Engineer: Which surface of the target does this minibinder cover? The target is equine beta-lactoglobulin-2: TDIPQTMQDLDLQEVAGRWHSVAMVASDISLLDSESAPLRVYVEELRPTPEGNLEIILREGANHVCVERNIVAQKTEDPAVFTVNYQGERKISVLDTDYAHYMFFCVGPCLPSAEHGMVCQYLARTQKVDEEVMEKFSRALQPLPGHVQIIQDPSGGQERCGF

The binder starts as this 85-residue sequence: VSSSEDTYKFIASPFVNFEEETRGAEERILPSGRPFWLSVISEDDEFVLFKAVLPDGRVLWAFGERRYKEEVLRALEEFLEEYLQ

The predicted pose of the binder on its target:
């Protein structure tokens, strides 16, 4: 299918805290191929709200500068799915998490669209990739031939916050 | 105020992580002449997962169906050519 399976029975409060974006995959490489690419964002922290929404602290590149942003994703009828107005209306889907080590999510358009464009991330509580979790991530994204590529950990040596 | 480039000098010594990340990997040479280190992280009847380590320590993975293993590897190599240029 075009949409990966979302997690059942997500306990939102347990995703709270610091996370690191340690791998990203895009349906179209243009979504990730420069520091300011549309969905190349680095999660720093997740903060569930009392209303059941999800506050997201992230970094992004803008005009050769690393900018921190705080956005709030709104809950939906599916506990693992949120909507947010970030470069248009987007749908955030949580695919899987063990809360203590990893979390997988995808962000894409709210409406099915030929324009696309889905980016999925593996978040980790540390900055190091666990190769068993990487395999699990790859399987969760599950082969949509021509739609999903494994791209990279964030280029730690290449990414920088300006000044 | 420190710049992010100064931070990389203290953290990003590719040689500190290079041996660990390339353990068991095969050195390969891209058509451009640039080297990379390839390993197969996982392979079963359905899927294959490759890992590529670059000379500067960056790591990329490529995943796809086992029956298209050579195509997955070719796609990874084509990406590395574009990414390194």
């Amino acid at each position: 299918t075009d949409i990966p399976q979302t997690m059942q029975d997500l306990d939102l409060q347990e995703v709270a805290g610091r996370w690191h974006s340690v791998a990203m995959v895009a349906s179209d490489i243009s979504l990730l191929d420069s520091e300011s690419a549309p969905l190349r964002v680095y999660v720093e922290e997740l903060r569930p709200t009392p209303e059941g929404n999800l506050e997201i602290i992230l970094r992004e590149g803008a005009n050769h500068v690393c900018v921190e942003r705080n956005i709030v994703a709104q809950k939906t009828e599916d506990p693992a799915v949120f909507t947010v107005n970030y470069q248009g209306e987007r749908k955030i889907s949580v695919l899987d998490t063990d809360y203590a080590h990893y979390m997988f999510f995808c962000v894409g358009p709210c409406l099915p669209s030929a324009e696309h464009g889905m980016v999925c991330q593996y978040l980790a509580r540390t900055q190091k990739v666990d190769e068993e979790v990487m395999e699990k991530f790859s399987r969760a994204l599950q082969p949509l031939p021509g739609h999903v590529q494994i791209i990279q950990d964030p280029s730690g040596g290449q990414e920088r916050c300006g000044f | 105020v420190s710049s992010s480039e100064d931070t990389y000098k203290f953290i990003a010594s590719p040689f500190v992580n290079f041996e660990e990340e390339t353990r068991g990997a095969e050195e390969r040479i891209l058509p451009s002449g640039r080297p990379f280190w390839l390993s197969v992280i996982s392979e079963d009847d359905e899927f294959v997962l490759f890992k590529a380590v670059l000379p500067d320590g960056r790591v990329l993975w490529a995943f796809g169906e086992r029956r298209y293993k050579e195509e997955v590897l070719r796609a990874l190599e084509e990406f590395l050519e574009e990414y390194l240029q």

Analyst: Its sheet lies mainly against a target helix, where nonpolar Met134 sits among charged Glu131, Glu135 and Arg139. All structures and outcomes here are computed predictions, not measurements.

Engineer: The first step makes three binder substitutions: p.Leu49Arg, p.Asp56Tyr and p.Phe79Thr. What happens?

Analyst: Predicted affinity falls sharply, so the starting design remains the running best. Binder Leu49, on strand 3, rests against target Met134 and Glu135, and binder Phe79, on helix 3, meets target Ile29. The binder's loop residue Asp56 has no steady partner. The variant cannot be placed reliably. Lost nonpolar packing is plausible, but no single substitution can be blamed.

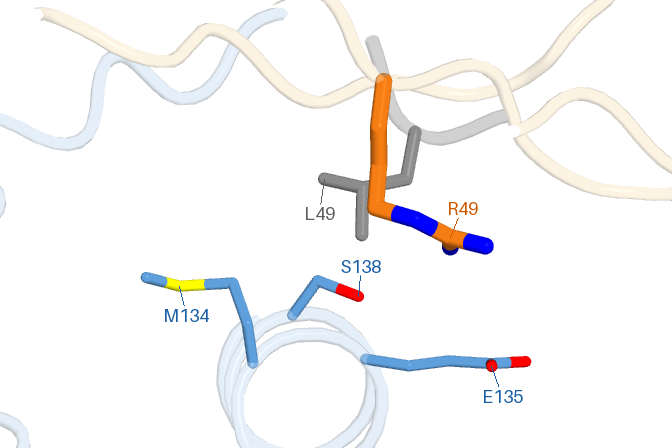
Binder p.Leu49Arg, with the old side chain gray and the new orange, beside target Met134, Glu135 and Ser138 in blue. Throughout, dashed lines are the polar contacts of just the one model drawn; the text follows the consensus of the predictions, so the two can differ.

Engineer: What about p.Val1Met, p.Phe47Tyr and p.Glu65Arg?

Analyst: Predicted affinity is about level, and none is kept. The pose shifts. On binder strand 3, Phe47 touches target Arg139, Gln142 and Pro143, while tyrosine retains only Gln142. Binder loop position 65 trades faint contact with target Pro143 and Pro145 for a brush with His147. Binder position 1 stays unengaged.

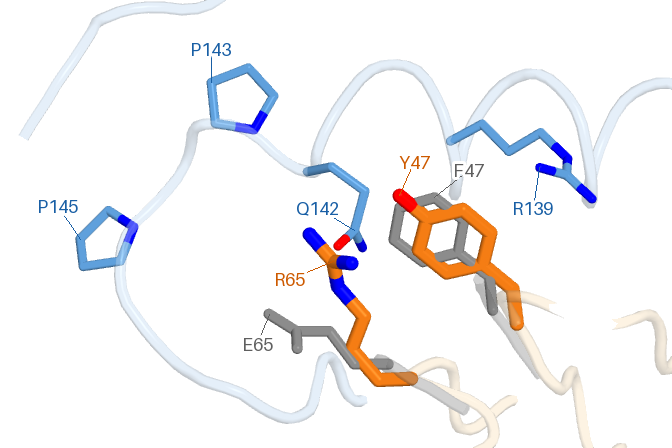
Binder p.Phe47Tyr and p.Glu65Arg with target Arg139, Gln142, Pro143 and Pro145.

Engineer: And p.Phe10Ile, in helix 1?

Analyst: Predicted stability hardly changes, so it is dropped. The phenylalanine has no lasting contact. In a shifted pose, isoleucine forms a backbone hydrogen bond with target Gln149, without evident benefit.

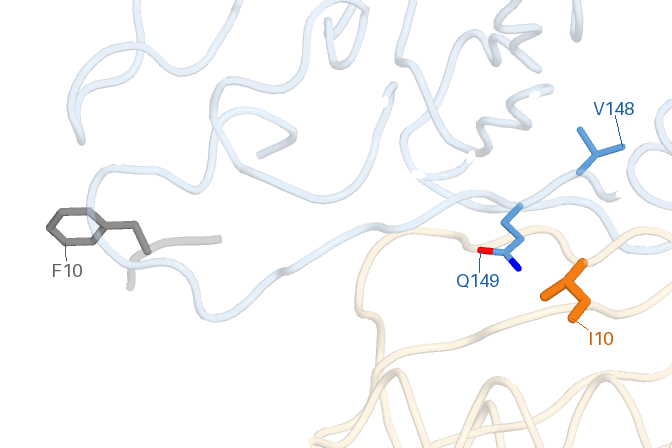
Binder p.Phe10Ile near target Val148 and Gln149, with the old binder laid onto the new pose.

Engineer: How do p.Glu5Asp, p.Asn17Trp and p.Arg58Lys fare?

Analyst: Together they are predicted to stabilize the complex, and this becomes the running best. Binder positions 5 and 17, in helices 1 and 2, lack steady contacts before and after. On strand 4, the new lysine just grazes target Gly157. The pose shifts and binder Trp61 gains packing against target Glu131, so better seating may be responsible, though the credit cannot be divided.

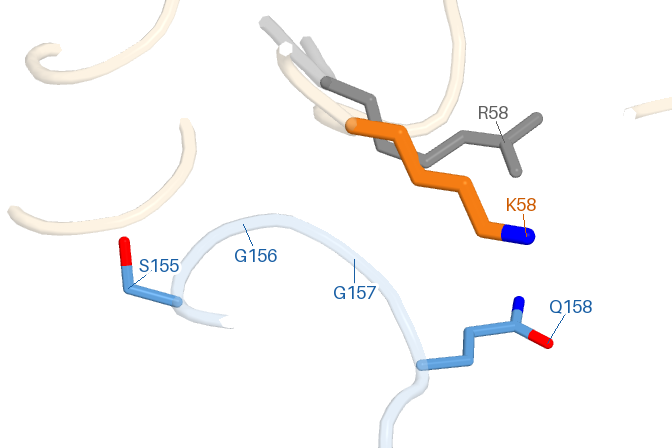
Binder p.Arg58Lys with target Ser155, Gly156, Gly157 and Gln158.

Engineer: On that design, what does p.Lys9Ile do?

Analyst: It leaves predicted affinity much the same and is not kept. This previously unengaged helix 1 position now brushes target Gln152 and Asp153. As the binder moves, it gains contacts with target Ser138, Arg139 and Leu141 but loses others with Val129, Glu131 and Asp153, perhaps an even trade.

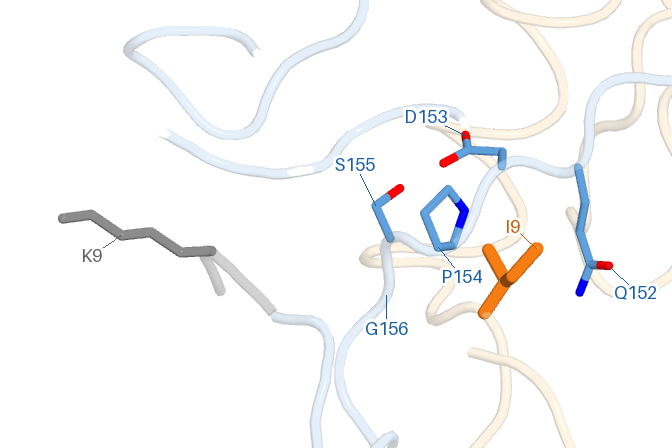
Binder p.Lys9Ile near target Gln152 and Asp153, with the old binder laid onto the new pose.

Engineer: What about p.Ile41Tyr, on strand 2?

Analyst: It is predicted to destabilize the complex greatly and is discarded. The isoleucine lies against target Glu131, whereas tyrosine yields no dependable pose. A larger aromatic side chain may not fit between sheet and helix.

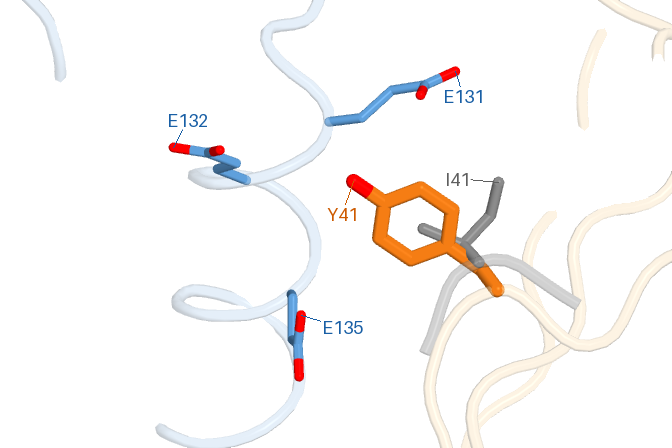
Binder p.Ile41Tyr with target Glu131, Glu132 and Glu135.

Engineer: The next step combines p.Glu46Lys, p.Leu49Ile and p.Phe63His. What follows?

Analyst: A steep fall in predicted affinity, so none carries forward. In the running best, binder Glu46, in a loop, grazes target Arg139, and binder Leu49 meets target Glu135. Binder Phe63, on strand 4, lies against target Ser138, Arg139 and Gln149. Altered packing could explain the fall, but the variant's placement is too uncertain to tell.

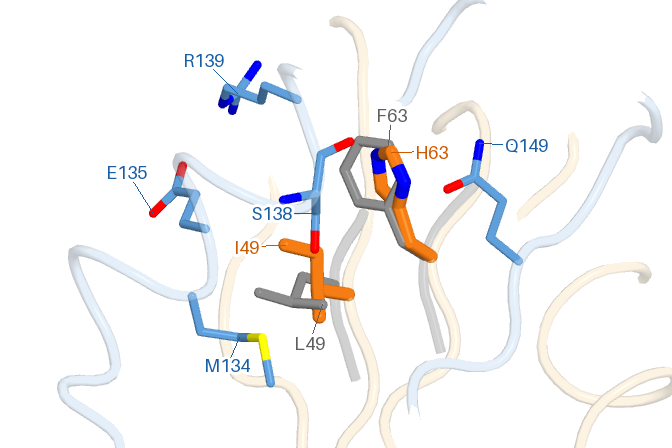
Binder p.Phe63His and p.Leu49Ile with target Met134, Glu135, Ser138, Arg139 and Gln149.

Engineer: And p.Trp61Lys, on strand 4?

Analyst: Predicted affinity drops a long way, and tryptophan stays. It covers target Val129, Glu131, Met134 and Ile151, and pairs its backbone with that of Ile151. Lysine gives no trustworthy pose. Although its charge could complement target Glu131, a thin, charged chain probably cannot replace a broad ring on this mostly nonpolar patch.

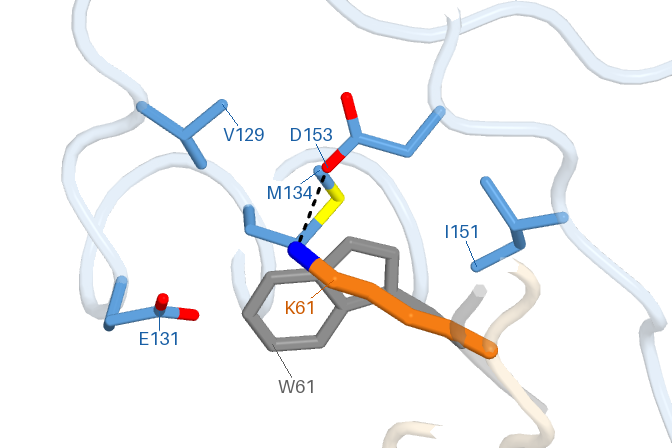
Binder p.Trp61Lys with target Val129, Glu131, Met134 and Ile151.

Engineer: What does p.Glu71Lys do in helix 3?

Analyst: The complex is predicted to be about as stable, and the running best stands. The glutamate touches and hydrogen-bonds to target His147, while lysine has no steady partner. The pose shifts, gaining contacts around target Ser138 and Leu141 and losing packing against Ile29 and Arg139. The glutamate's bond seems dispensable, or its loss is offset.

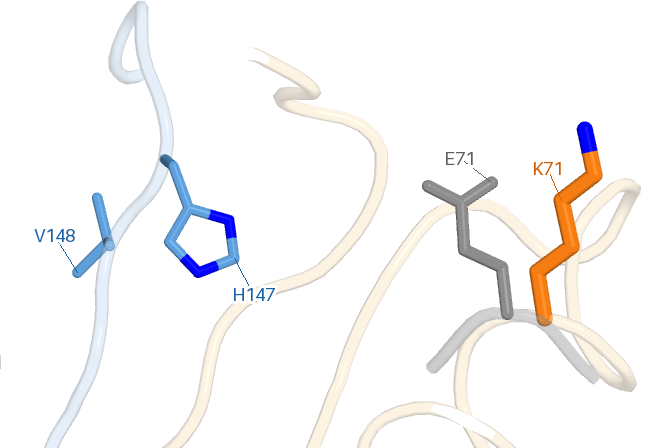
Binder p.Glu71Lys with target His147 and Val148.

Engineer: And p.Tyr68Arg, in the nearby loop?

Analyst: Predicted affinity holds steady, and it is not adopted. Both side chains lean on target His147, suggesting that this contact does not require an aromatic ring.

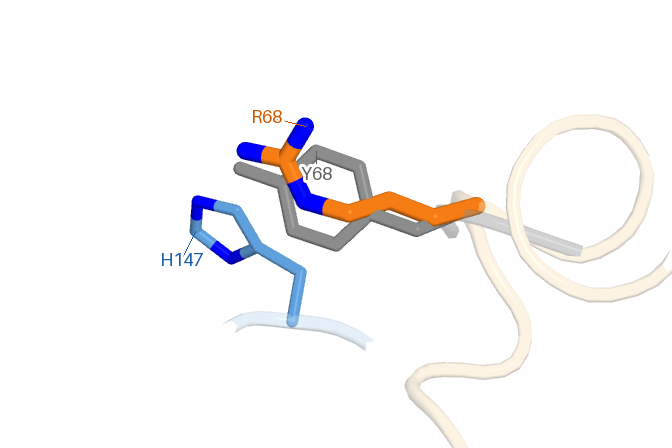
Binder p.Tyr68Arg with target His147.

Engineer: What happens with p.Phe63His alone?

Analyst: Predicted affinity falls, so phenylalanine stays. Histidine keeps the backbone hydrogen bond to target Gln149 and the contact with Ser138, but loses packing against Arg139 and Gln149. A new contact between binder Lys58 and target Gly156 does not compensate. The smaller, more polar ring probably fills the site less well. The earlier triple fares worse, suggesting that its other substitutions add harm.

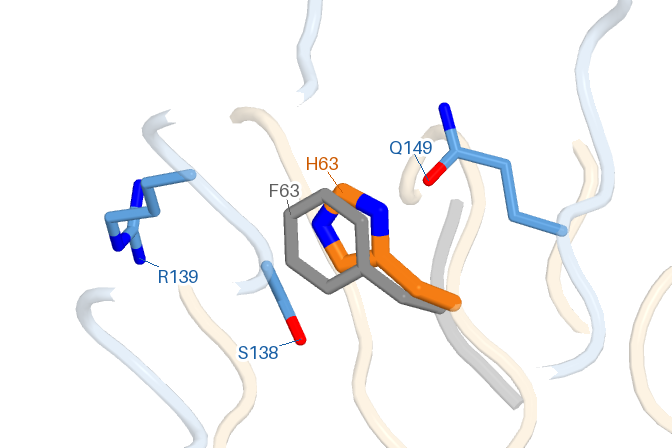
Binder p.Phe63His with target Ser138, Arg139 and Gln149.

Engineer: How about p.Gly57Ser, p.Val59His and p.Trp61Val, all on strand 4?

Analyst: They are predicted to destabilize the complex severely and are dropped. Beforehand, binder Gly57 skims target Gly156 and Gly157, and binder Val59 touches target Asp153 and pairs with its backbone. Afterward, no reliable pose emerges. Losing the tryptophan's ring is a likely contributor, given the lysine result, but this step does not isolate it.

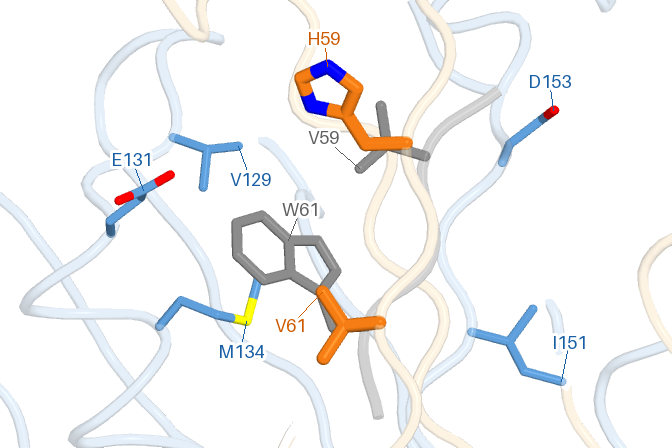
Binder p.Trp61Val and p.Val59His with target Val129, Met134, Ile151 and Asp153.

Engineer: What does p.Ala12Glu do, in a loop?

Analyst: Predicted affinity rises greatly, making this the running best. Neither side chain contacts the target steadily. Elsewhere, binder Ser42 gains a hydrogen bond to target Arg139, binder Phe47 meets target Ser138, and binder Phe63 exchanges target Arg139 for Leu141. Binder Val59 loses its backbone bond. Similar rearrangements accompany earlier neutral steps, so the contacts do not explain the gain.

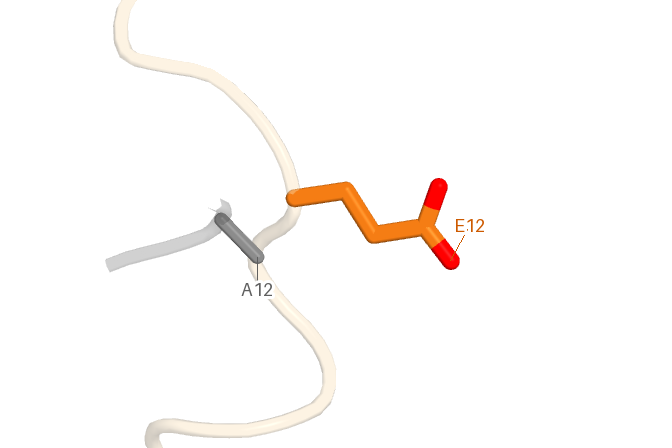
Binder p.Ala12Glu, with no target residue close enough to draw.

Engineer: How does p.Phe10Ile fare in this background?

Analyst: Now it is predicted to destabilize the complex strongly, and it is rejected. Neither residue has a steady target contact, but the contact changes that accompany p.Ala12Glu reverse, and binder Asp44 approaches the like charge of target Glu135. The effect appears indirect and dependent on the surrounding sequence.

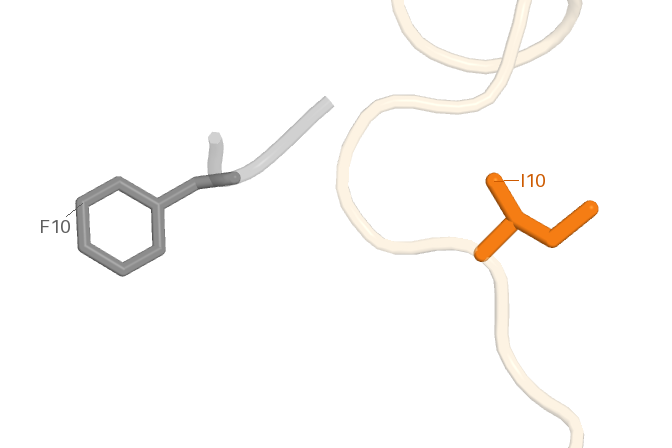
Binder p.Phe10Ile, with the old binder laid onto the new pose and no target residue close enough to draw.

Engineer: And p.Phe47Tyr by itself?

Analyst: Predicted affinity falls steeply, leaving the running best unchanged. Tyrosine adds a hydrogen bond to target Gln142 but gives up packing against Ser138 and Arg139. Binder Ser42 and Phe63 also lose contacts. The hydroxyl may disturb this particular seating, since the same substitution shows no net cost in the earlier combination on the starting design.

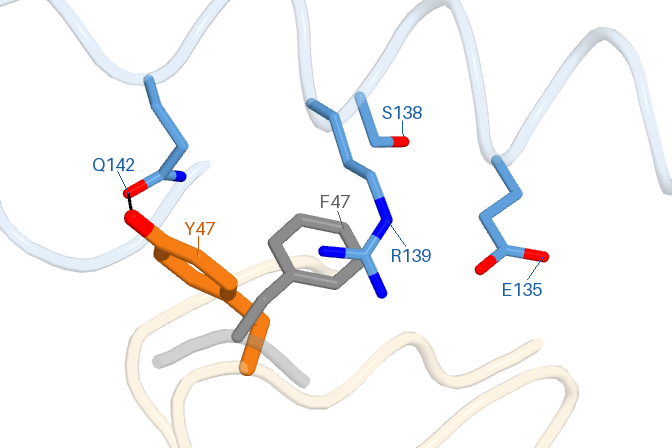
Binder p.Phe47Tyr with target Glu135, Ser138, Arg139 and Gln142.

Engineer: What about p.Lys9Ile on this running best?

Analyst: The predicted loss of affinity is large, so lysine stays. Neither side chain engages the target steadily, but the pose shifts and binder Tyr68 loses its hydrogen bond to target His147. That hardly explains so large a fall from a previously neutral substitution.

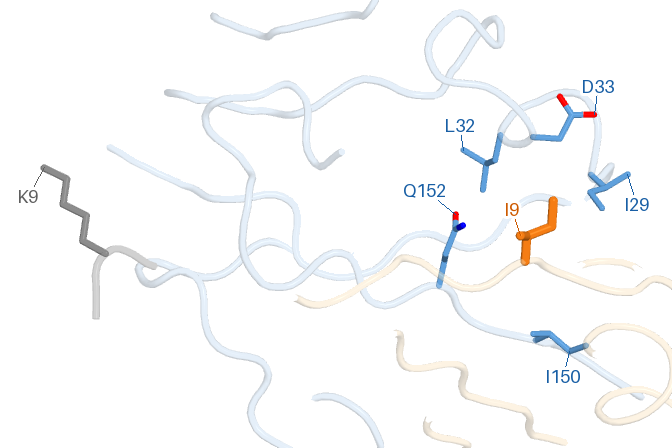
Binder p.Lys9Ile near target Ile29, Leu32, Asp33, Ile150 and Gln152, with the old binder laid onto the new pose.

Engineer: Which design is best overall?

Analyst: The one carrying p.Glu5Asp, p.Ala12Glu, p.Asn17Trp and p.Arg58Lys, with a confidently modelled interface and predicted affinity far above the start: VSSSDDTYKFIESPFVWFEEETRGAEERILPSGRPFWLSVISEDDEFVLFKAVLPDGKVLWAFGERRYKEEVLRALEEFLEEYLQ

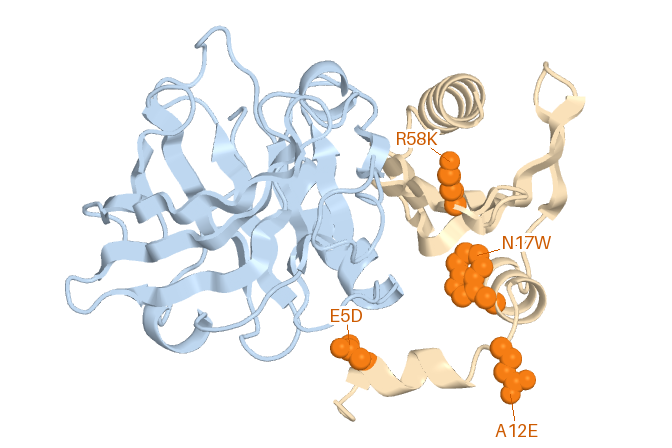
The whole final complex, target pale blue and binder pale orange, with side chains that differ from the start as orange spheres.

Engineer: So what does this target want from a binder?

Analyst: The predictions favor a nonpolar sheet face against its helix: a broad ring at binder Trp61, phenylalanines at 47 and 63, and aliphatic chains at 41 and probably 49. Binder Trp61 and Phe63 also pair their backbones with target Ile151 and Gln149. Around them, binder Lys51 and Asp44 form salt bridges with target Glu131 and Arg139, and binder Phe79 covers target Ile29, though none of these is tested alone. Binder positions 68 and 71 appear more tolerant.

They also favor glutamate at binder position 12 and, alongside it, keeping Lys9 and Phe10, although all three lack steady target contacts. In this binder, they argue against tyrosine at 41 or 47, histidine at 63, and removing the ring at 61.